Engineer: The target is a fibronectin type-III domain of human collagen alpha-1(VII): APRDLVLSEPSSQSLRVQWTAASGPVTGYKVQYTPLTGLGQPLPSERQEVNVPAGETSVRLRGLRPLTEYQVTVIALYANSIGEAVSGTARTTALE

The starting binder is this antibody Fv: VH: QVQLVQSGAEVKKPGASVKVSCKASGYIFLLNDYNWMRQAPGQGLEWMGWIDPNGGTKTYADKFQGRVTFTLDTSISTAYMELSRLRSDDTAVYYCARAIIKGQSRFLDKWGQGTLVTVSS VL: DVVMTQSPLSLPVTLGQPASISCRSSQSLLKRNGDLSLHWYLQKPGQSPQLLIYLVSKRAWGVPDRFSGSGSGTDFTLKISRVEAEDVGVYYCMQDAQDPATFGQGTKLEIK

Co-folded model of the target and the binder:
């Protein structure tokens, strides 16, 4: 599983996601992100994902809603399996 | 081949609960989220909500909030939907489906065969 | 909730002839990234729904090219250039631009 998830550097429409590499022969990572309502309920219609190459352990998520909390999940991918996920939340800033 | 196989038809009395299973095969269960729909006899499709197998994040459609529960058993690649306090108007075929996410859109590319739940007194 | 309205609700068609199904949304289905989040499903008699078209115009794997989709904003169309017997069933449009996801009422295509 990826370790030490850090969500940082928010802007009005983006967030930086960093993690420590998962062990073993990782073939890539999947980063999923979903906005939450003010009551913490995820909005599935706005769930997005991005694939990250095996040699990388960070990505900047773009196209996010301003002033919005996002649940971010990082999943390590292997040839025939996936590792455990790690999750966190962070909030974008007001429109710039 | 990618398949979602649901549990068999059920007959229930009003006030009871039903739990429908949806077993995935032919792909890695944890790569997709799972959506539940229902279809009353002679009626169209109605979305009930979704669950993500990675961490169990879920949303229930408002109509079903408080009566429906989605759960998972990742060790057997199975999603579950439980609907409680059944009424006769809950009689329907219940479907699970996996979603593919592309960009900002989510669409249901594989559906289970459906589970008829009949609620009669 | 976004209301999806299909027309016609019943569509008898002669084999080999074209068919056209309309789907209208009560709100725009345009997402921030420019996608229009409208999808079409076919439910053949006695079967579960199957994905036919996603993102307005993209055919799912294995769907013949006689099926095509188009549309903008709130008005969408599914066309079948030459109806075959295997095309019988109920066609549903679905939006996932806003929560909750919603379906049209369905259009039953029959061979007359």
């Amino acid at each position: 599983a990826p370790r030490d998830l850090v969500l940082s550097e928010p802007s009005s429409q983006s967030l930086r996601v960093q993690w420590t590499a998962a062990s073993g022969p990782v073939t890539g990572y999947k980063v999923q992100y979903t906005p939450l309502t003010g009551l913490g309920q995820p909005l599935p219609s706005e769930r997005q994902e991005v694939n990250v190459p095996a040699g990388e352990t960070s990505v900047r998520l773009r196209g996010l809603r301003p002033l919005t909390e996002y649940q971010v999940t990082v999943i390590a991918l292997y040839a025939n399996s996936i590792g455990e996920a790690v999750s966190g939340t962070a909030r974008t800033t007001a429109l710039e | 081949q990618v398949q979602l196989v649901q549990s068999g038809a059920e007959v229930k009395k009003p006030g009871a609960s039903v739990k429908v299973s949806c077993k995935a095969s032919g792909y890695i269960f944890l790569l997709n989220d799972y959506n539940w729909m229902r279809q009353a006899p002679g009626q169209g499709l109605e979305w009930m909500g979704w669950i993500d197998p990675n961490g169990g994040t879920k949303t229930y459609a408002d109509k079903f909030q408080g009566r429906v529960t989605f759960t998972l058993d990742t060790s057997i690649s199975t999603a579950y939907m439980e609907l409680s306090r059944l009424r006769s108007d809950d009689t329907a075929v219940y479907y699970c489906a996996r979603a593919i996410i592309k960009g900002q859109s989510r669409f249901l590319d594989k559906w289970g065969q459906g589970t008829l739940v009949t609620v009669s007194s | 909730d976004v209301v999806m309205t299909q027309s016609p609700l019943s569509l008898p068609v002669t084999l080999g002839q074209p068919a056209s199904i309309s789907c209208r949304s009560s709100q725009s289905l345009l997402k921030r990234n420019g996608d229009l989040s409208l999808h079409w499903y076919l439910q053949k008699p006695g079967q579960s729904p199957q994905l036919l078209i996603y993102l307005v115009s993209k055919r799912a794997w294995g769907v013949p090219d006689r099926f095509s989709g188009s549309g903008s904003g709130t008005d969408f169309t599914l066309k079948i250039s030459r109806v075959e017997a295997e095309d019988v069933g109920v066609y549903y449009c679905m939006q996932d631009a806003q929560d909750p996801a919603t379906f049209g009422q369905g259009t039953k295509l029959e061979i007359k």

What is the site like?

Analyst: It includes a short target helix, P44 to E46, flanked by loop residues such as P42 and R47. Strands contribute Q48, E49, Q71, I75 and L77, and another loop adds I82. Numbering runs sequentially along each chain, without an antibody scheme. Every structure and effect here is computed by a prediction model, with nothing measured in a lab.

Engineer: What does the first trial, heavy-chain L30Y in CDR-H1, do?

Analyst: It ranks lower than the start. Leucine gives way to a larger aromatic side chain, but the model cannot place either antibody reliably on the target, so contacts offer no explanation.

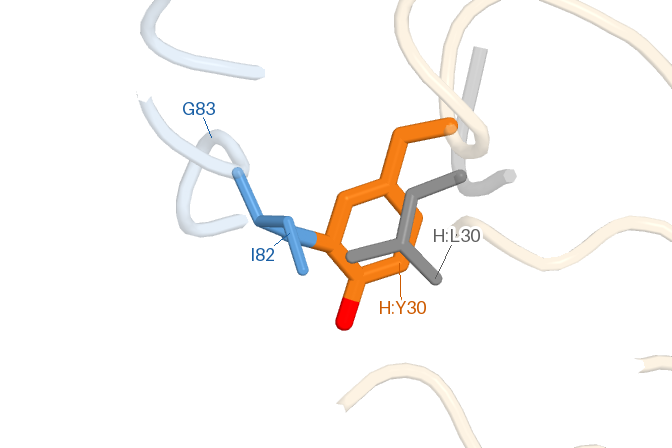
Heavy-chain L30Y is shown with the old side chain gray, the new one orange, and target I82 and G83 blue. The close-ups each come from a single predicted structure, whose polar contacts are dashed; the discussion ignores those that don't recur across predictions.

Engineer: And light-chain R32S, in CDR-L1?

Analyst: Predicted affinity decreases. The replacement removes a long, positive side chain, though with the binding position still uncertain, no lost partner can be named.

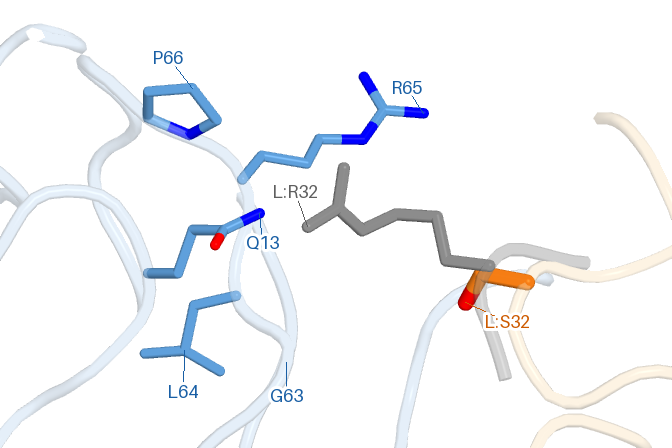
Light-chain R32S appears with target Q13 and G63 to P66.

Engineer: What about heavy-chain W50S, in CDR-H2?

Analyst: It is predicted to be deleterious. Serine offers far less packing surface than tryptophan, which may matter, but there is no dependable complex to check that against.

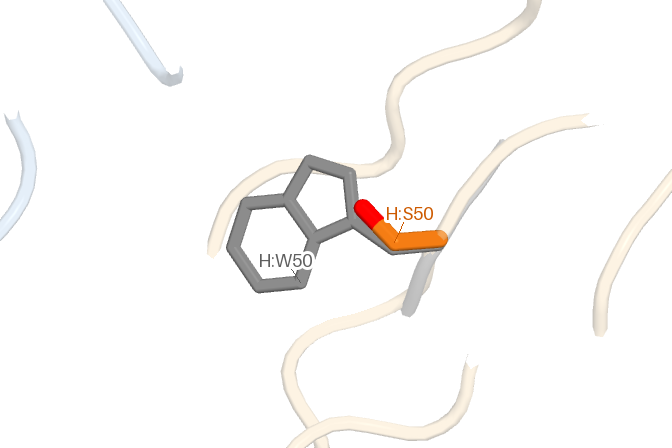
Heavy-chain W50S is shown with the old binder laid onto the new pose and no target residue near enough to draw.

Engineer: How does heavy-chain G103V, in CDR-H3, fare?

Analyst: This variant is less likely to bind than the start, by the model. Valine restricts a backbone that glycine leaves flexible, but the placement is unresolved and so is the cause.

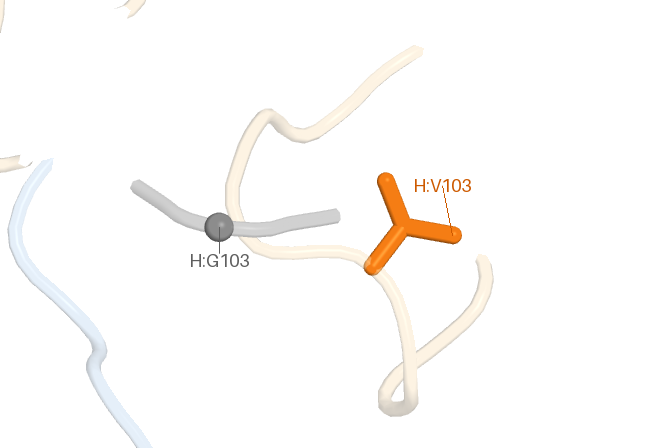
Heavy-chain G103V is shown with the old binder overlaid on the new pose and no target residue within drawing range.

Engineer: Back in CDR-H1, what comes of heavy-chain L31Y?

Analyst: It ranks lower, so the start remains the best design so far. Tyrosine adds bulk and a hydroxyl, but neither structure is certain enough to say what they meet.

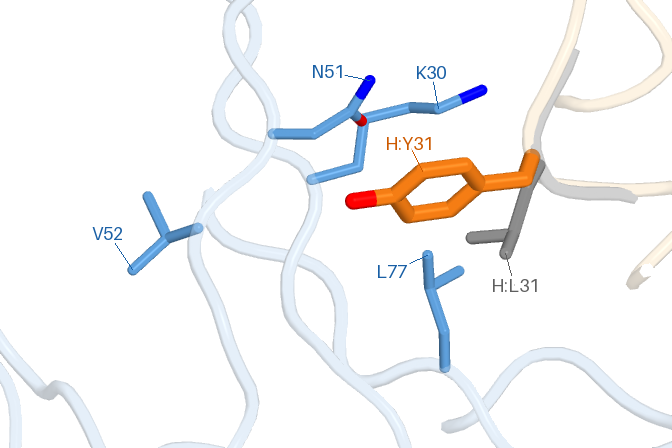
Heavy-chain L31Y appears with target K30, N51, V52 and L77, the old binder laid onto the new pose.

Engineer: And light-chain D96H, in CDR-L3?

Analyst: Predicted affinity falls. A negative carboxylate becomes a larger, mostly neutral ring, again without trustworthy contacts to interpret.

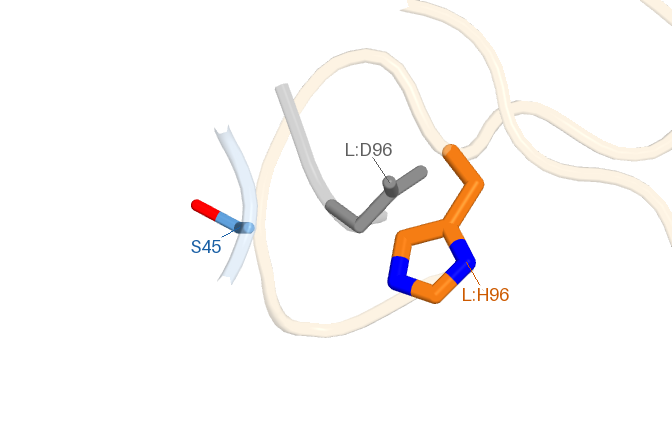
Light-chain D96H is drawn with target S45.

Engineer: What happens with heavy-chain R106Y, in CDR-H3?

Analyst: Predicted affinity increases sharply, and this becomes the best design so far. The model now settles on a binding position, with the tyrosine resting against target P44. Aromatic rings pack well on proline, so tyrosine plausibly suits this helix better than flexible, charged arginine.

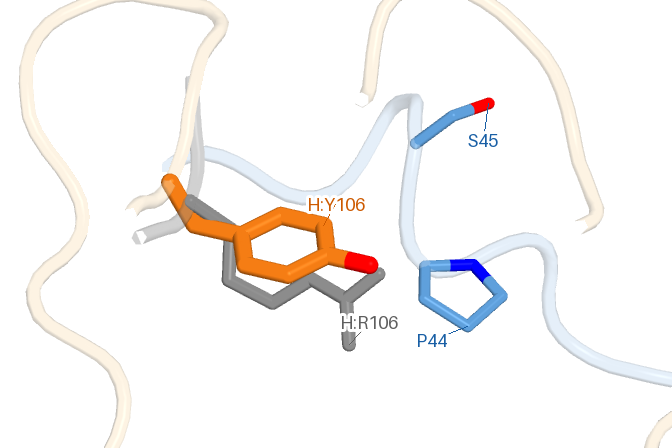
Heavy-chain R106Y is drawn with target P44 and S45.

Engineer: On that background, what does light-chain D96T do?

Analyst: It ranks far higher and is carried forward. Both aspartate and threonine only graze target S45, but heavy-chain Y106 now packs against S45 too. A small, neutral residue may help the neighboring loops fit around the helix, although the direct contact hardly explains so large a gain. Losing the charge may not be enough, since histidine ranks lower in the starting background.

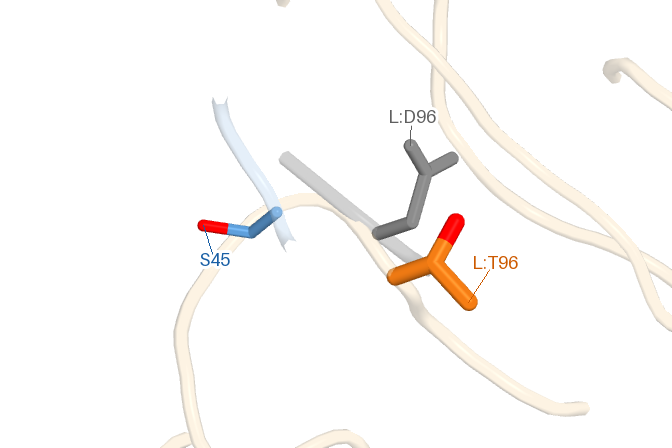
Light-chain D96T appears beside target S45.

Engineer: What about heavy-chain T59W+I101Y, in CDR-H2 and CDR-H3?

Analyst: The pair is predicted to be strongly deleterious and is dropped. Heavy-chain T59 hydrogen-bonds to the target P42 backbone and touches P44; tryptophan loses that bond and lies against Q41 and P44. Heavy-chain I101 spans target R47, Q48 and E49; tyrosine gives up Q48 and bonds to the P44 backbone.

Elsewhere, heavy-chain W47 and Y106 lose their packing on target P44, and heavy-chain D52 its packing on target R47. The added bulk may disturb the fit around the helix, but this trial cannot apportion the blame.

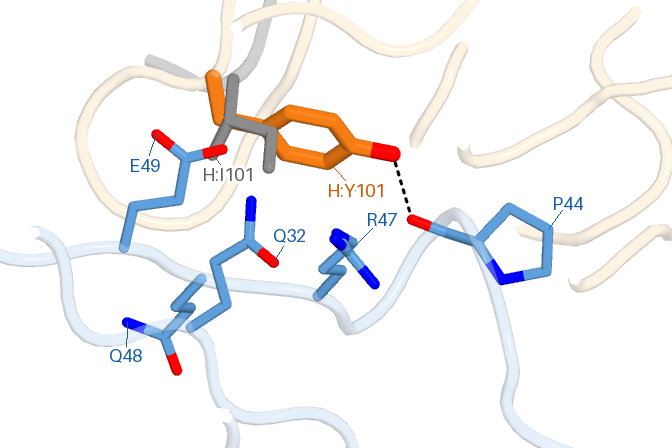
Heavy-chain I101Y is shown with target Q32, P44, R47, Q48 and E49.

Engineer: How does heavy-chain N54I+G55L, in CDR-H2, compare?

Analyst: It is more likely to bind, by the model, and both replacements are kept. Position 54 moves from target A85 to I75, while leucine at 55 reaches target Q71 where glycine has no steady partner. Heavy-chain T57 loses its hydrogen bond to target Q71 and its packing on P42, and heavy-chain D52 loses packing on target R47. The new nonpolar contact with the strands seems to outweigh those losses, though neither replacement can be credited alone.

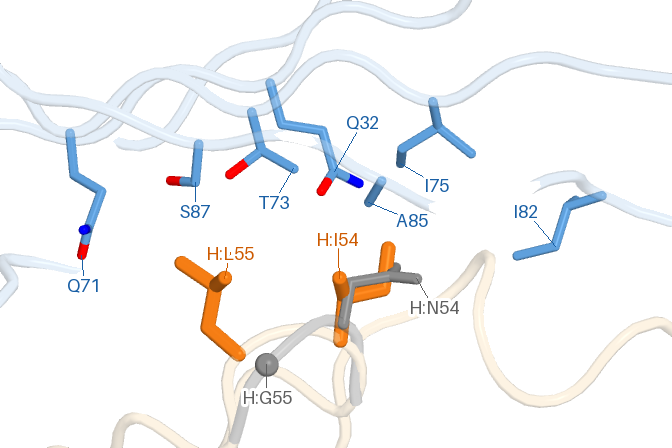
Heavy-chain N54I+G55L appears with target residues including Q71, T73, I75 and A85.

Engineer: In the same loop, what does heavy-chain T57H do?

Analyst: It is predicted to be neutral, so threonine stays. A glancing contact with target P42 gives way to histidine packing on Q71, and heavy-chain Q104 gains a hydrogen bond to target Q48. Extra contacts do not necessarily raise predicted affinity.

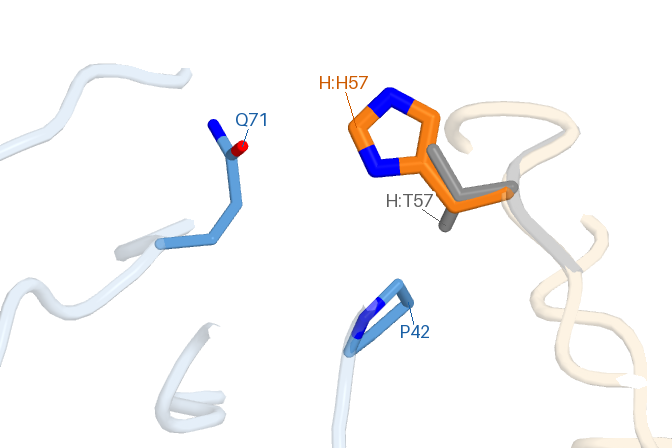
Heavy-chain T57H is drawn with target P42 and Q71.

Engineer: And heavy-chain D52M, also in CDR-H2?

Analyst: Predicted affinity decreases steeply. Aspartate forms a salt bridge with target R47, whereas methionine only lies against P42 and R47. Heavy-chain W47 and Y106 also lose their packing on target P44, and heavy-chain W50 on target P42. The short acid, which is retained, probably both balances the arginine and helps keep the surrounding aromatics seated.

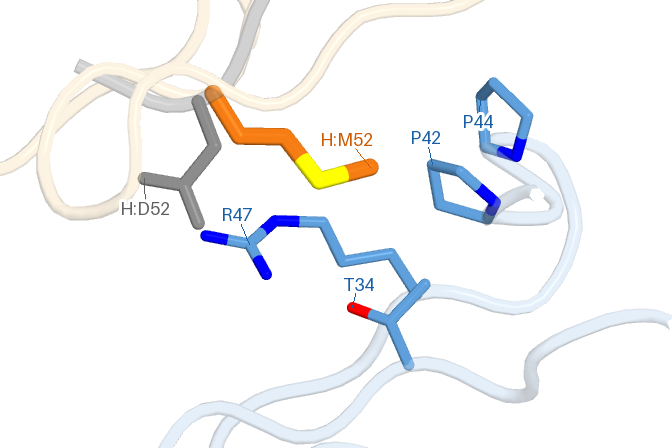
Heavy-chain D52M is shown with target T34, P42, P44 and R47.

Engineer: What does heavy-chain I101F, in CDR-H3, give?

Analyst: It ranks lower than the best design so far. Phenylalanine keeps contact with target R47 and E49 but loses Q48, as tyrosine does. Branched isoleucine seems to follow this stretch better than a flat ring.

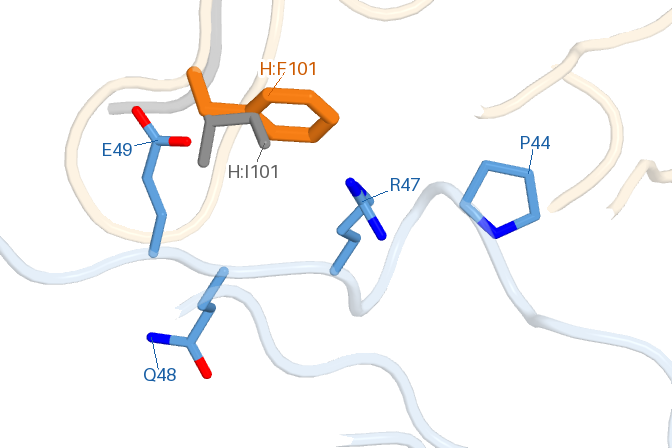
Heavy-chain I101F appears with target P44, R47, Q48 and E49.

Engineer: How about heavy-chain G103K, further along that loop?

Analyst: The ranking is about the same, and glycine stays. Either residue merely brushes target Q48, suggesting that lysine finds room but no useful partner.

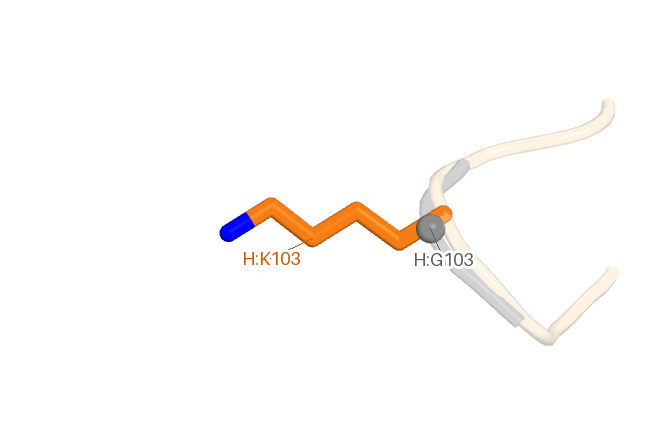
Heavy-chain G103K is shown with no target residue close enough to draw.

Engineer: What does light-chain R32S do in the present background?

Analyst: Predicted affinity is essentially unchanged, and the replacement is not kept. Arginine hydrogen-bonds to the backbone of target L64, while serine makes no lasting contact, so that bond appears dispensable. The same replacement ranks lower in the starting design, so its effect depends on context.

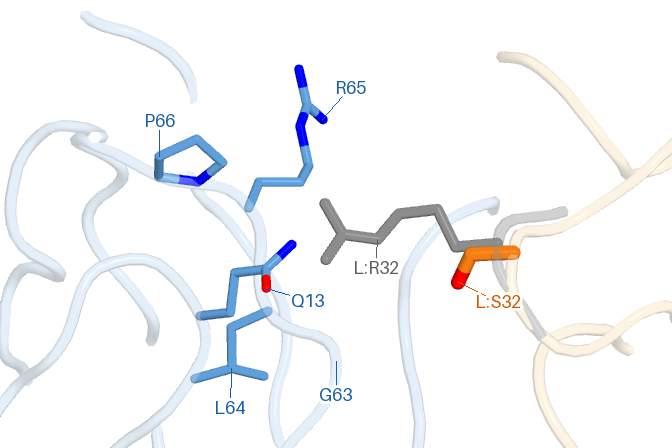
Light-chain R32S is drawn with target Q13, G63, L64, R65 and P66.

Engineer: And heavy-chain I101K, in CDR-H3?

Analyst: By the model, it is far less likely to bind. Lysine gains hydrogen bonds to the target backbone at P44 and R47 and still touches R47 and E49, but it loses Q48 and brings a positive charge close to R47. Heavy-chain D33 also loses packing on target R47, and heavy-chain I28 on target I82. Charge repulsion plausibly explains why it fares worse than phenylalanine.

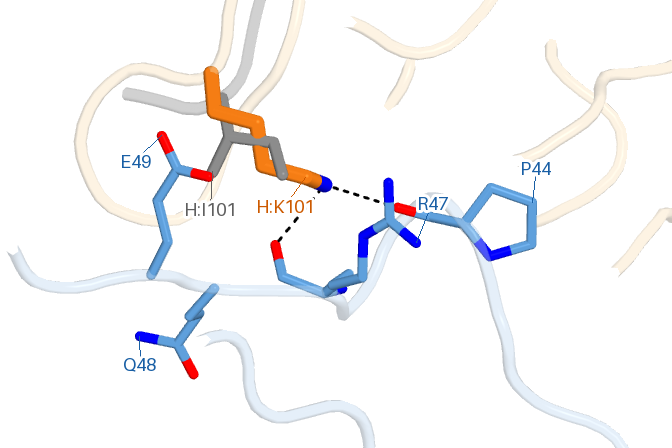
Heavy-chain I101K is shown with target P44, R47, Q48 and E49.

Engineer: Which design is best overall?

Analyst: The one with heavy-chain N54I+G55L+R106Y and light-chain D96T. It ranks far above the start and has a confidently predicted interface.

Its sequence is: VH: QVQLVQSGAEVKKPGASVKVSCKASGYIFLLNDYNWMRQAPGQGLEWMGWIDPILGTKTYADKFQGRVTFTLDTSISTAYMELSRLRSDDTAVYYCARAIIKGQSYFLDKWGQGTLVTVSS VL: DVVMTQSPLSLPVTLGQPASISCRSSQSLLKRNGDLSLHWYLQKPGQSPQLLIYLVSKRAWGVPDRFSGSGSGTDFTLKISRVEAEDVGVYYCMQTAQDPATFGQGTKLEIK

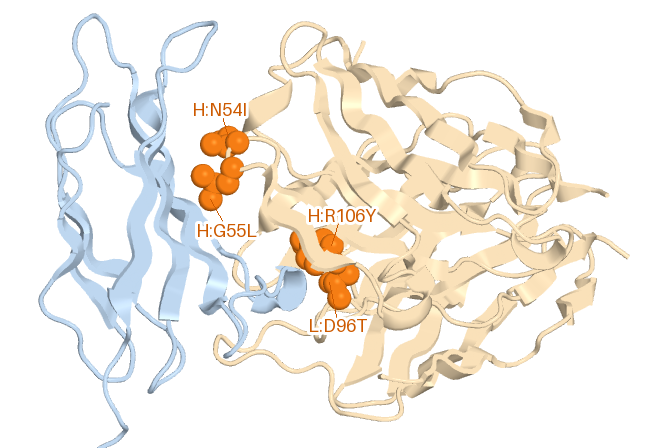
The whole complex is shown with the target pale blue, the binder pale orange, and side chains that differ from the start as orange spheres.

Engineer: So what does this target want from a binder?

Analyst: The predictions favor aromatic rings around target P44, supplied by heavy-chain Y106, W50 and framework W47. They also favor acids beside target R47, which forms salt bridges with heavy-chain D52 and D33, and a branched aliphatic side chain at heavy-chain 101 to cover target R47 to E49. Light-chain 96 does best with small, neutral threonine among the residues tried.

Aliphatic residues cover the adjoining surface: heavy-chain I54 and L55, favored as a pair, meet target I75 and Q71, while heavy-chain I28, L30 and L31 gather around target I82. Modelled polar contacts link heavy-chain T59 to the target P42 backbone, light-chain D99 to target S45, and light-chain K31 to target S45 and E46, though no trial isolates them.

The predictions argue against losing the acid at heavy-chain 52, placing a ring or positive charge at heavy-chain 101, or gaining new contacts at the expense of the aromatic packing around target P44.